# Side-chain swaps in a minibinder against Funneliformis 7990_t:CDS:1

The target is 7990_t:CDS:1 from Funneliformis, possibly a single domain of that protein.

Target sequence: MYINSLETRIQANGKFPVPLKGESYFHHHQPVKFHATIEGTPLIITSEAGEIFLTDKRIIFIARKPSPIDDFENFQIMLEDITSSILFPSKKDTFSVNVTLRSGIEIIMSFSYEKDHLEDKKIFEAYYGMLVAQASQGDQSNDDDKDPLLQSSAIFEHLILKSNRESILESDTRQEFR

Starting binder sequence: HFKVYHLLFLIHLDDGSVYEIDLILESNESYNRAIRALRRIIKETDEEHIRRAAKIALMVAKYLQSQQ

This is the structural model for those sequences.
């Protein structure tokens, strides 16, 4: 996780990240409320409103206003650095995830969308699952019969199903018995 | 009740240009058009990173449709 190190360029509609070589942007939304904690540390990162970007290389957040507690302005997480990603139950408007990085750092974070933009949150969830799964498989395919994107789809479905079971168990244990 | 999804993605080319794909999933018909458009891009593009981006969007579009 890289804090306050994002290179940006002013464009007609505000700040935009300087793109990396061959970087494709799949999601951009504002306003998004952000909350994160870094496990084993007293660090808490919050923003009442910001912009989220999701690419095939990184997750980017740009706060509209600097944090009044710390000078937090932006972060980026490289998808290649994610070794584990576990979604956990939250409100319908909130995407919540526990991310473990290659360095061993564990981050618990939440992105909250406006209630009338739940479809935008669902788009973020879908791309997040697919792109994180793809990044974990990046150097494995050397066979034409093994499409990395098909393998990523299987991992993506597993991650989503696990999250849905955990959400059901926390909200109502009777749902286990169907 | 059909949920509406706007799938917009931007591909930054080495020459500084941007390839933009904007798909709207608002019905079974629009979904079928989006799938056909993405499959055409995958087949016809000479740019591997455009092909890769279109494959990602195709899989996400299929997932979102399956949640209807």
């Amino acid at each position: 996780m890289y804090i306050n190190s994002l290179e940006t360029r002013i464009q007609a509609n505000g700040k935009f990240p300087v793109p990396l070589k061959g970087e494709s942007y799949f999601h951009h939304h504002q306003p998004v409320k952000f909350h994160a904690t870094i496990e084993g540390t007293p660090l808490i990162i919050t923003s009442e409103a910001g912009e989220i970007f999701l690419t095939d290389k990184r997750i980017i957040f740009i706060a509209r206003k600097p944090s009044p507690i710390d000078d937090f302005e932006n972060f980026q997480i490289m998808l290649e650095d994610i070794t584990s990603s576990i979604l956990f139950p939250s409100k319908k408007d909130t995407f919540s995830v526990n991310v473990t990085l290659r360095s061993g750092i564990e981050i618990i974070m939440s992105f909250s969308y406006e209630k009338d933009h739940l479809e935008d949150k669902k788009i973020f969830e879908a791309y997040y699952g697919m792109l994180v799964a793809q990044a974990s498989q990046g150097d494995q395919s050397n066979d034409d019969d093994k499409d990395p994107l098909l393998q990523s789809s299987a991992i993506f479905e597993h991650l989503i199903l696990k999250s849905n079971r955990e959400s059901i168990l926390e909200s109502d244990t009777r749902q286990e018995f169907r | 009740h059909f949920k509406v999804y706007h799938l917009l993605f931007l591909i930054h080319l080495d020459d500084g240009s941007v390839y933009e794909i904007d798909l709207i999933l608002e019905s079974n018909e629009s979904y079928n058009r989006a799938i056909r458009a993405l499959r055409r891009i995958i087949k016809e593009t000479d740019e591997e990173h455009i092909r890769r981006a279109a494959k990602i969007a195709l899989m996400v579009a299929k997932y979102l449709q399956s949640q209807q």

All structures and binding effects here come from computation rather than measurement.

## Step 1: A57T

Binder A57, in helix 2, only grazes target Y127. Variant A57T, scored against the target: a gain in predicted affinity.

T57 rests against Y127 and hydrogen-bonds to it, while the binder resettles and its I56 loses contact with target F26. Threonine probably helps by offering the tyrosine both a methyl group and a hydroxyl with little added bulk. This variant becomes the reference, the running best on which further swaps are made.

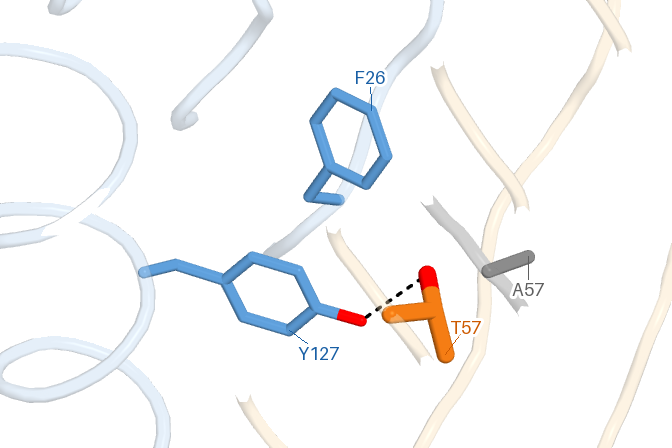
A57T beside target F26 and Y127, with the old side chain gray, the new one orange and target residues blue. Throughout, dashed lines are the polar contacts of just the one model drawn; the text follows the consensus of the predictions, so the two can differ.

## Step 2: E48K

Binder E48, in helix 2, has no lasting contact with the target. Following E48K, predicted affinity increases over the reference.

K48 just reaches target Q140. In the adjusted pose, binder H12 forms a backbone hydrogen bond with target E23, and binder D14 meets target K21. No salt bridge appears, so the charge reversal may act indirectly. E48K joins the reference.

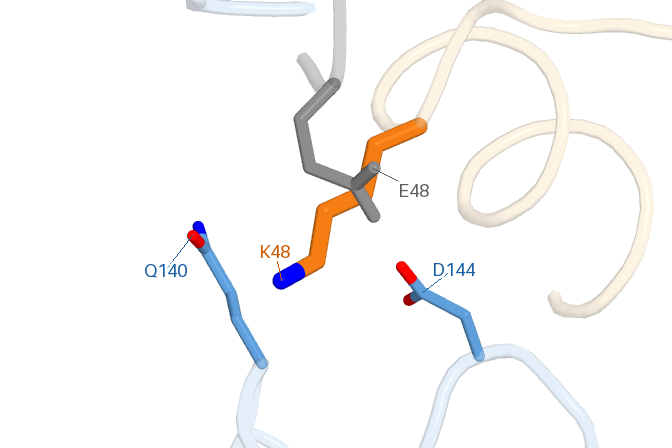
E48K with target Q140 and D144.

## Step 3: N28Y

Binder N28 sits in helix 1 without a regular target partner. Scored N28Y. Predicted verdict: neutral.

The binder moves, but Y28 finds no partner either, which likely leaves the added ring with nothing to contribute. The reference stands.

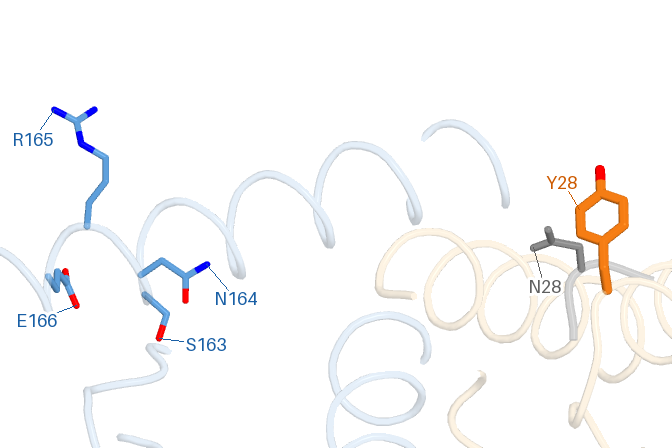
N28Y with target S163, N164, R165 and E166.

## Step 4: Y19F

Binder Y19, in strand 2, does not engage the target. Predicted affinity class for Y19F: unaltered.

F19 also stays out of contact despite a change in pose, so the hydroxyl seems to matter little to the interface. The reference keeps Y19.

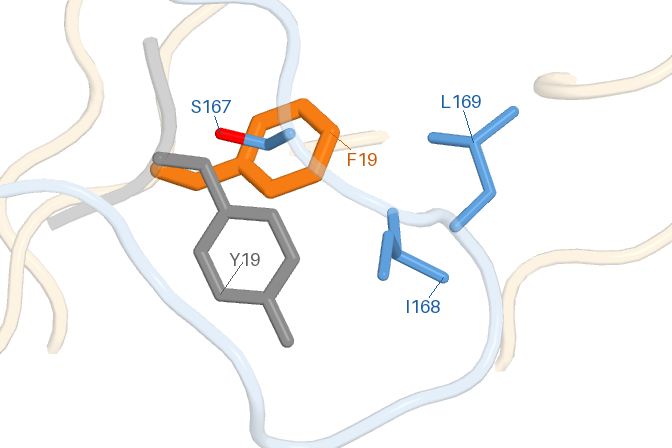
Y19F with target S167, I168 and L169, the old binder overlaid on the new pose.

## Step 5: A37R

Binder A37, in helix 1, makes no persistent target contact. In the A37R variant, modelled binding is stronger than in the reference.

R37 makes none either, so its own contacts do not explain the gain. The binder repositions, bringing its I11 against target S24 and giving up the H12 and D14 contacts acquired in step 2. An indirect effect on the helix or its placement is possible. A37R is carried forward.

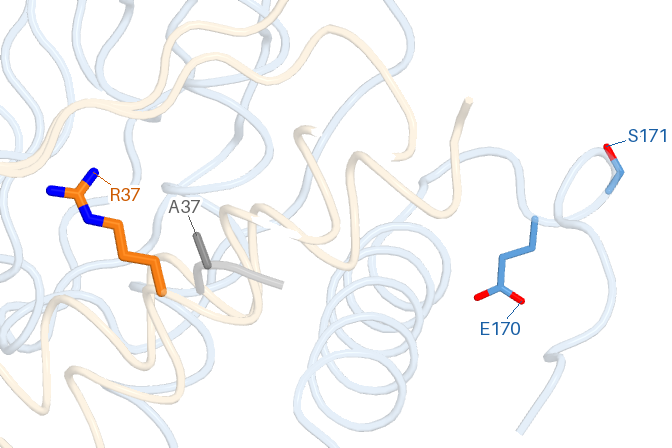
A37R with target E170 and S171.

## Step 6: T57W

Binder T57 lies against target Y127 and shares a hydrogen bond with it. Variant T57W, scored against the target: a large loss in predicted affinity.

The binder can no longer be placed reliably, so there are no new contacts to read. Tryptophan removes the hydroxyl and is probably too bulky for a spot on helix 2 that accepts alanine and favors threonine. T57 stays.

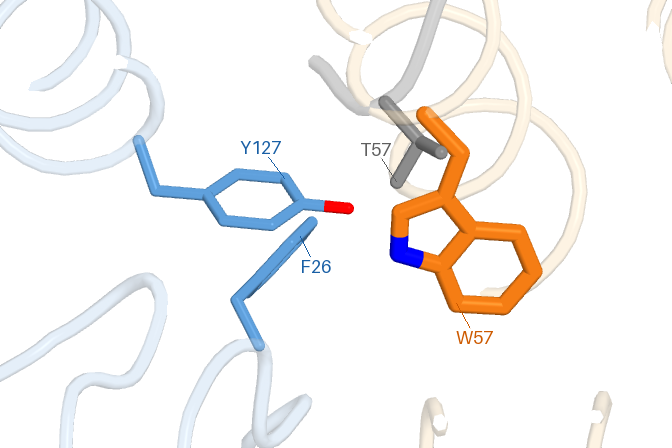
T57W with target F26 and Y127.

## Step 7: K48T

In the current reference, binder K48 in helix 2 has no stable target partner. Following K48T, predicted affinity is maintained.

T48 is likewise unengaged, and binder R52 no longer sits near the like charge of target K57. Since threonine serves as well as lysine, step 2 may owe more to removing glutamate than to adding a positive charge. The reference keeps K48.

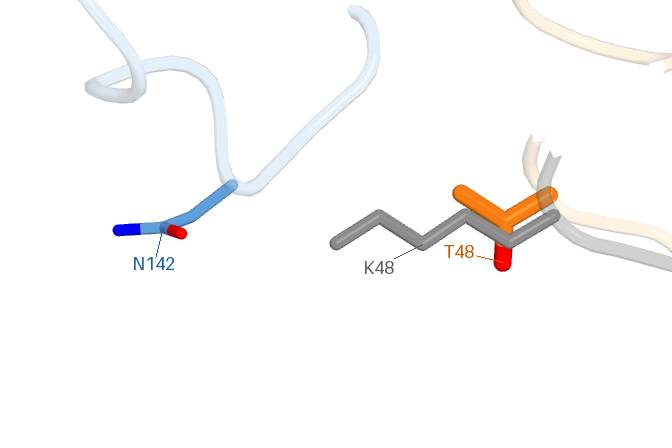
K48T with target N142.

## Step 8: I56M/M59Q

In binder helix 2, I56 contacts target F26, Y127, L131 and Q134, while M59 contacts target M130. Scored I56M/M59Q. Predicted verdict: neutral.

The pose changes, with M56 keeping the same partners and adding M130, which Q59 also touches. Flexible methionine plausibly suits this mostly nonpolar patch, though the two swaps could have offsetting effects. Neither is kept.

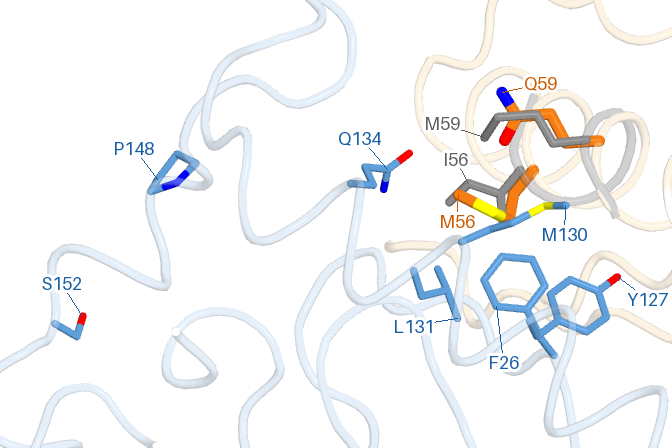
I56M/M59Q with target F26, Y127, M130, L131 and Q134.

## Step 9: Y5N

Binder Y5, in strand 1, lies across target E119, K122 and I123. Predicted affinity class for Y5N: severely compromised.

The binder shifts, and N5 reaches only I123. The tyrosine ring probably covers both the isoleucine and the nonpolar stems of the charged residues, a surface that short, polar asparagine cannot span. Y5 stays.

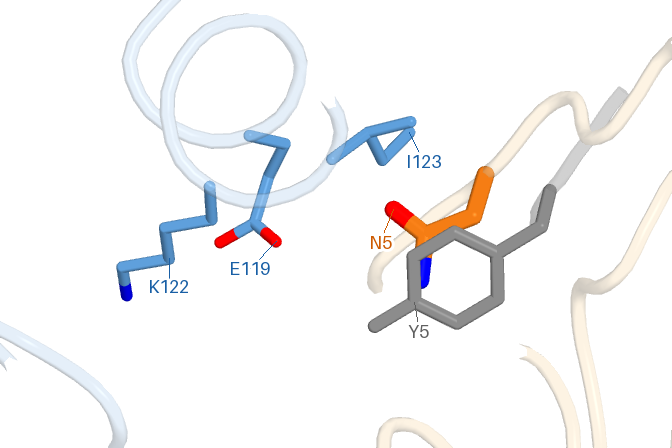
Y5N with target E119, K122 and I123.

## Step 10: V4K

Binder V4, in the loop before strand 1, brushes target E119. In the V4K variant, modelled binding is about as strong as in the reference.

Although the binder moves, K4 is just as marginal a partner for E119. The opposite charges form no salt bridge, which may be why lysine adds nothing. The reference is unchanged.

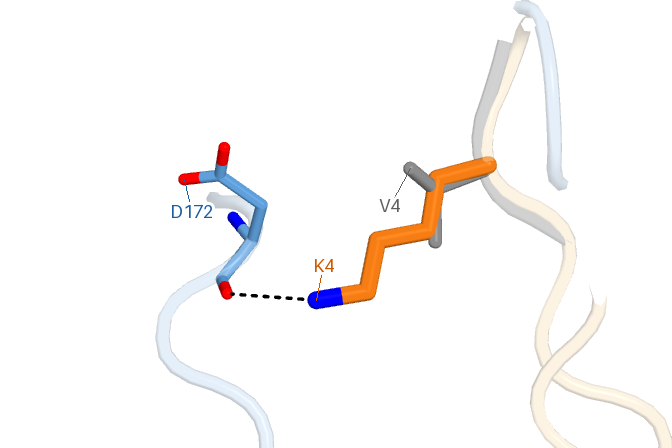
V4K with target D172, the old binder overlaid on the new pose.

## Step 11: V60L

Binder V60, in helix 2, nestles against target A126 and Y127. Variant V60L, scored against the target: a large loss in predicted affinity.

L60 keeps both partners and adds target M130, but binder T57 loses its snug fit against Y127. The longer side chain may wedge apart closely fitted helices, in which case an extra contact is poor compensation. V60 stays.

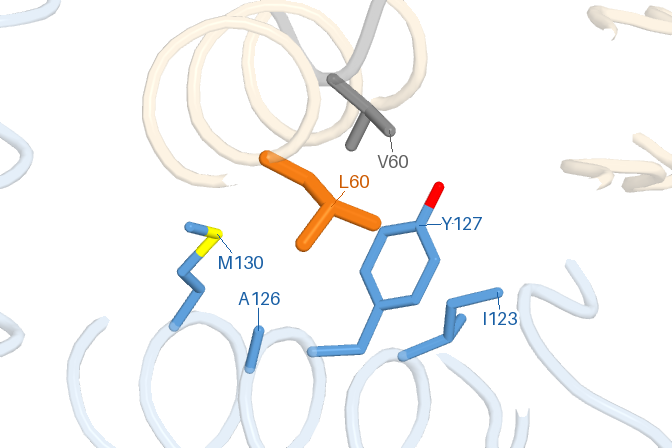
V60L with target I123, A126, Y127 and M130.

## Step 12: Y5N/H6W

In binder strand 1, Y5 covers target E119, K122 and I123, and H6 skims I123. Following Y5N/H6W, predicted affinity decreases sharply from the reference.

N5 retains only E119, and W6 engages I123 no more than histidine does. Binder R52 also leaves the vicinity of target K57. Y5N alone causes a large drop, so it likely accounts for this one, with no evident rescue by tryptophan. Both swaps are dropped.

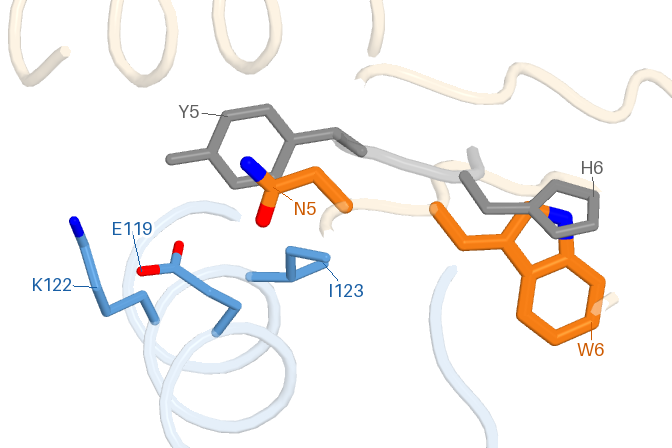
Y5N/H6W with target E119, K122 and I123.

## Step 13: K3Y

Binder K3, in the opening loop, leans on target E119. Scored K3Y. Predicted verdict: neutral.

Y3 touches target E119 and K122, while binder L64 loses its contact with K122. One contact may simply replace the other. The reference keeps K3.

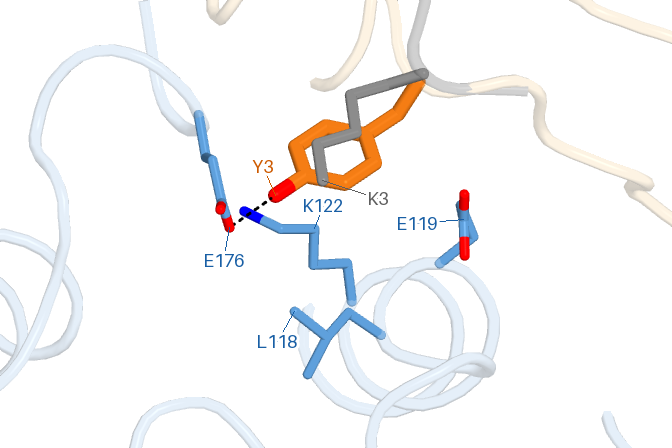
K3Y with target L118, E119, K122 and E176, the old binder overlaid on the new pose.

## Step 14: F9L/Q65W

Binder F9, in strand 1, sits against target F26, while binder Q65, in helix 2, has no consistent target contact. Predicted affinity class for F9L/Q65W: improved.

L9 still meets F26, and W65 remains off the interface. Binder H12 regains its backbone hydrogen bond with target E23, and binder L64 reaches target I123. Binder Y5 loses target K122, and binder R52 is no longer near target K57.

A smaller residue at position 9 might let the strand settle better, but neither swap is tested alone, so the credit belongs to the pair. Both enter the reference.

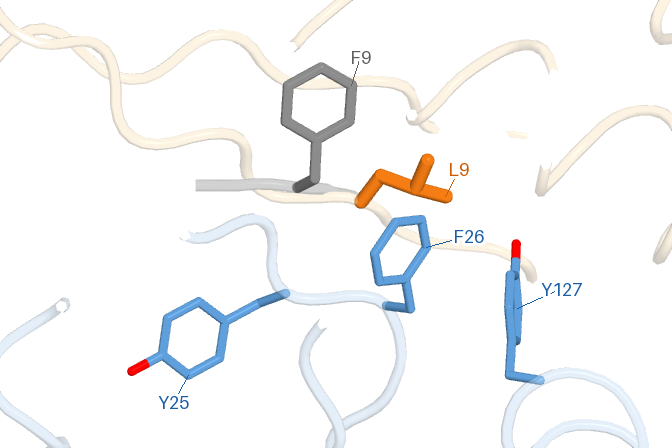
F9L with target Y25, F26 and Y127.

## Step 15: L64D

Binder L64, in helix 2, contacts target K122, I123 and A126. In the L64D variant, modelled binding is far weaker than in the reference.

D64 loses those contacts and puts a negative charge near target E119. Lost nonpolar packing and charge repulsion probably both contribute, and a new contact between binder M59 and target S152 does not make up for them. L64 stays.

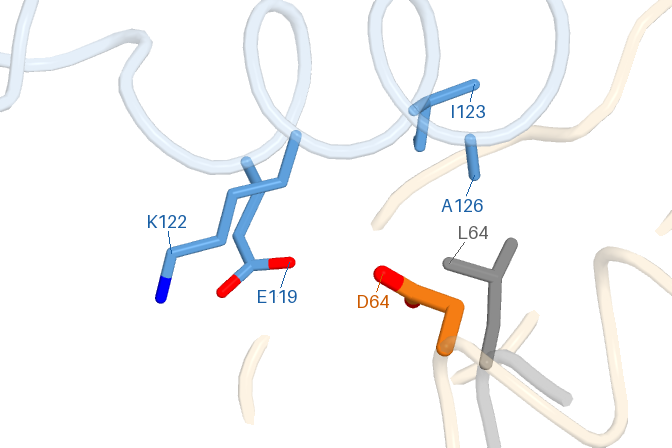
L64D with target E119, K122, I123 and A126.

## Step 16: H6L/M59Y

Binder H6, in strand 1, lightly touches target I123, and binder M59, in helix 2, contacts target M130, L149 and S153. Variant H6L/M59Y, scored against the target: essentially no change in predicted affinity.

L6 remains peripheral, Y59 trades target S153 for F156, and binder R52 loses its packing against target D56. Position 59 appears to have room for a ring, although the separate effects of the swaps are unknown. Neither is kept.

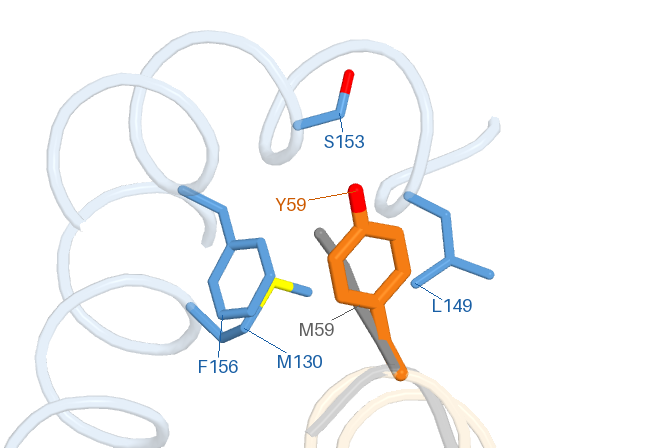
M59Y with target M130, L149, S153 and F156.

## F9L/A37R/E48K/A57T/Q65W and what the target wants

The best-ranked variant of the series is the reference set in step 14, with predicted binding far better than that of the starting design.

Final binder sequence: HFKVYHLLLLIHLDDGSVYEIDLILESNESYNRAIRRLRRIIKETDEKHIRRAAKITLMVAKYLWSQQ

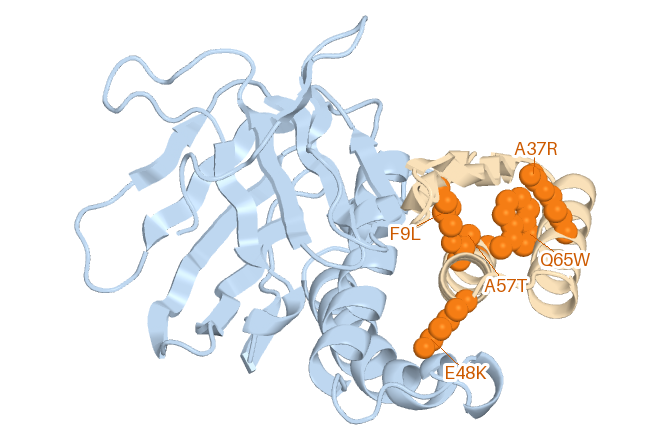
The whole final complex, with the target pale blue, the binder pale orange and side chains that differ from the start as orange spheres.

In this confidently modelled interface, binder strand 1 and helix 2 make most of the contacts. Along the strand, binder L10 and H12 form backbone hydrogen bonds with target Y25 and E23, respectively. The predictions favor a broad side chain such as tyrosine at binder position 5, over target E119 and I123. Nonpolar binder L7 and L9 cover target I123 and F26.

On helix 2, the predictions favor a close fit around target A126 and Y127: small, hydrogen-bonding threonine at position 57, compact valine at 60 and nonpolar leucine at 64. Binder positions 56 and 59 meet the largely hydrophobic surface around target M130 and seem more tolerant, though they are varied only in paired swaps. Binder R52 forms a salt bridge with target D56, and binder Y63 contacts target A126, F156 and I160, but neither is tested by a swap.

Away from direct contact, the predictions favor arginine over alanine at binder position 37 and lysine or threonine over glutamate at 48, for uncertain reasons. W65 is supported only together with L9. They argue against extra bulk such as tryptophan at 57 or leucine at 60, a short polar residue at 5, and a negative charge at 64.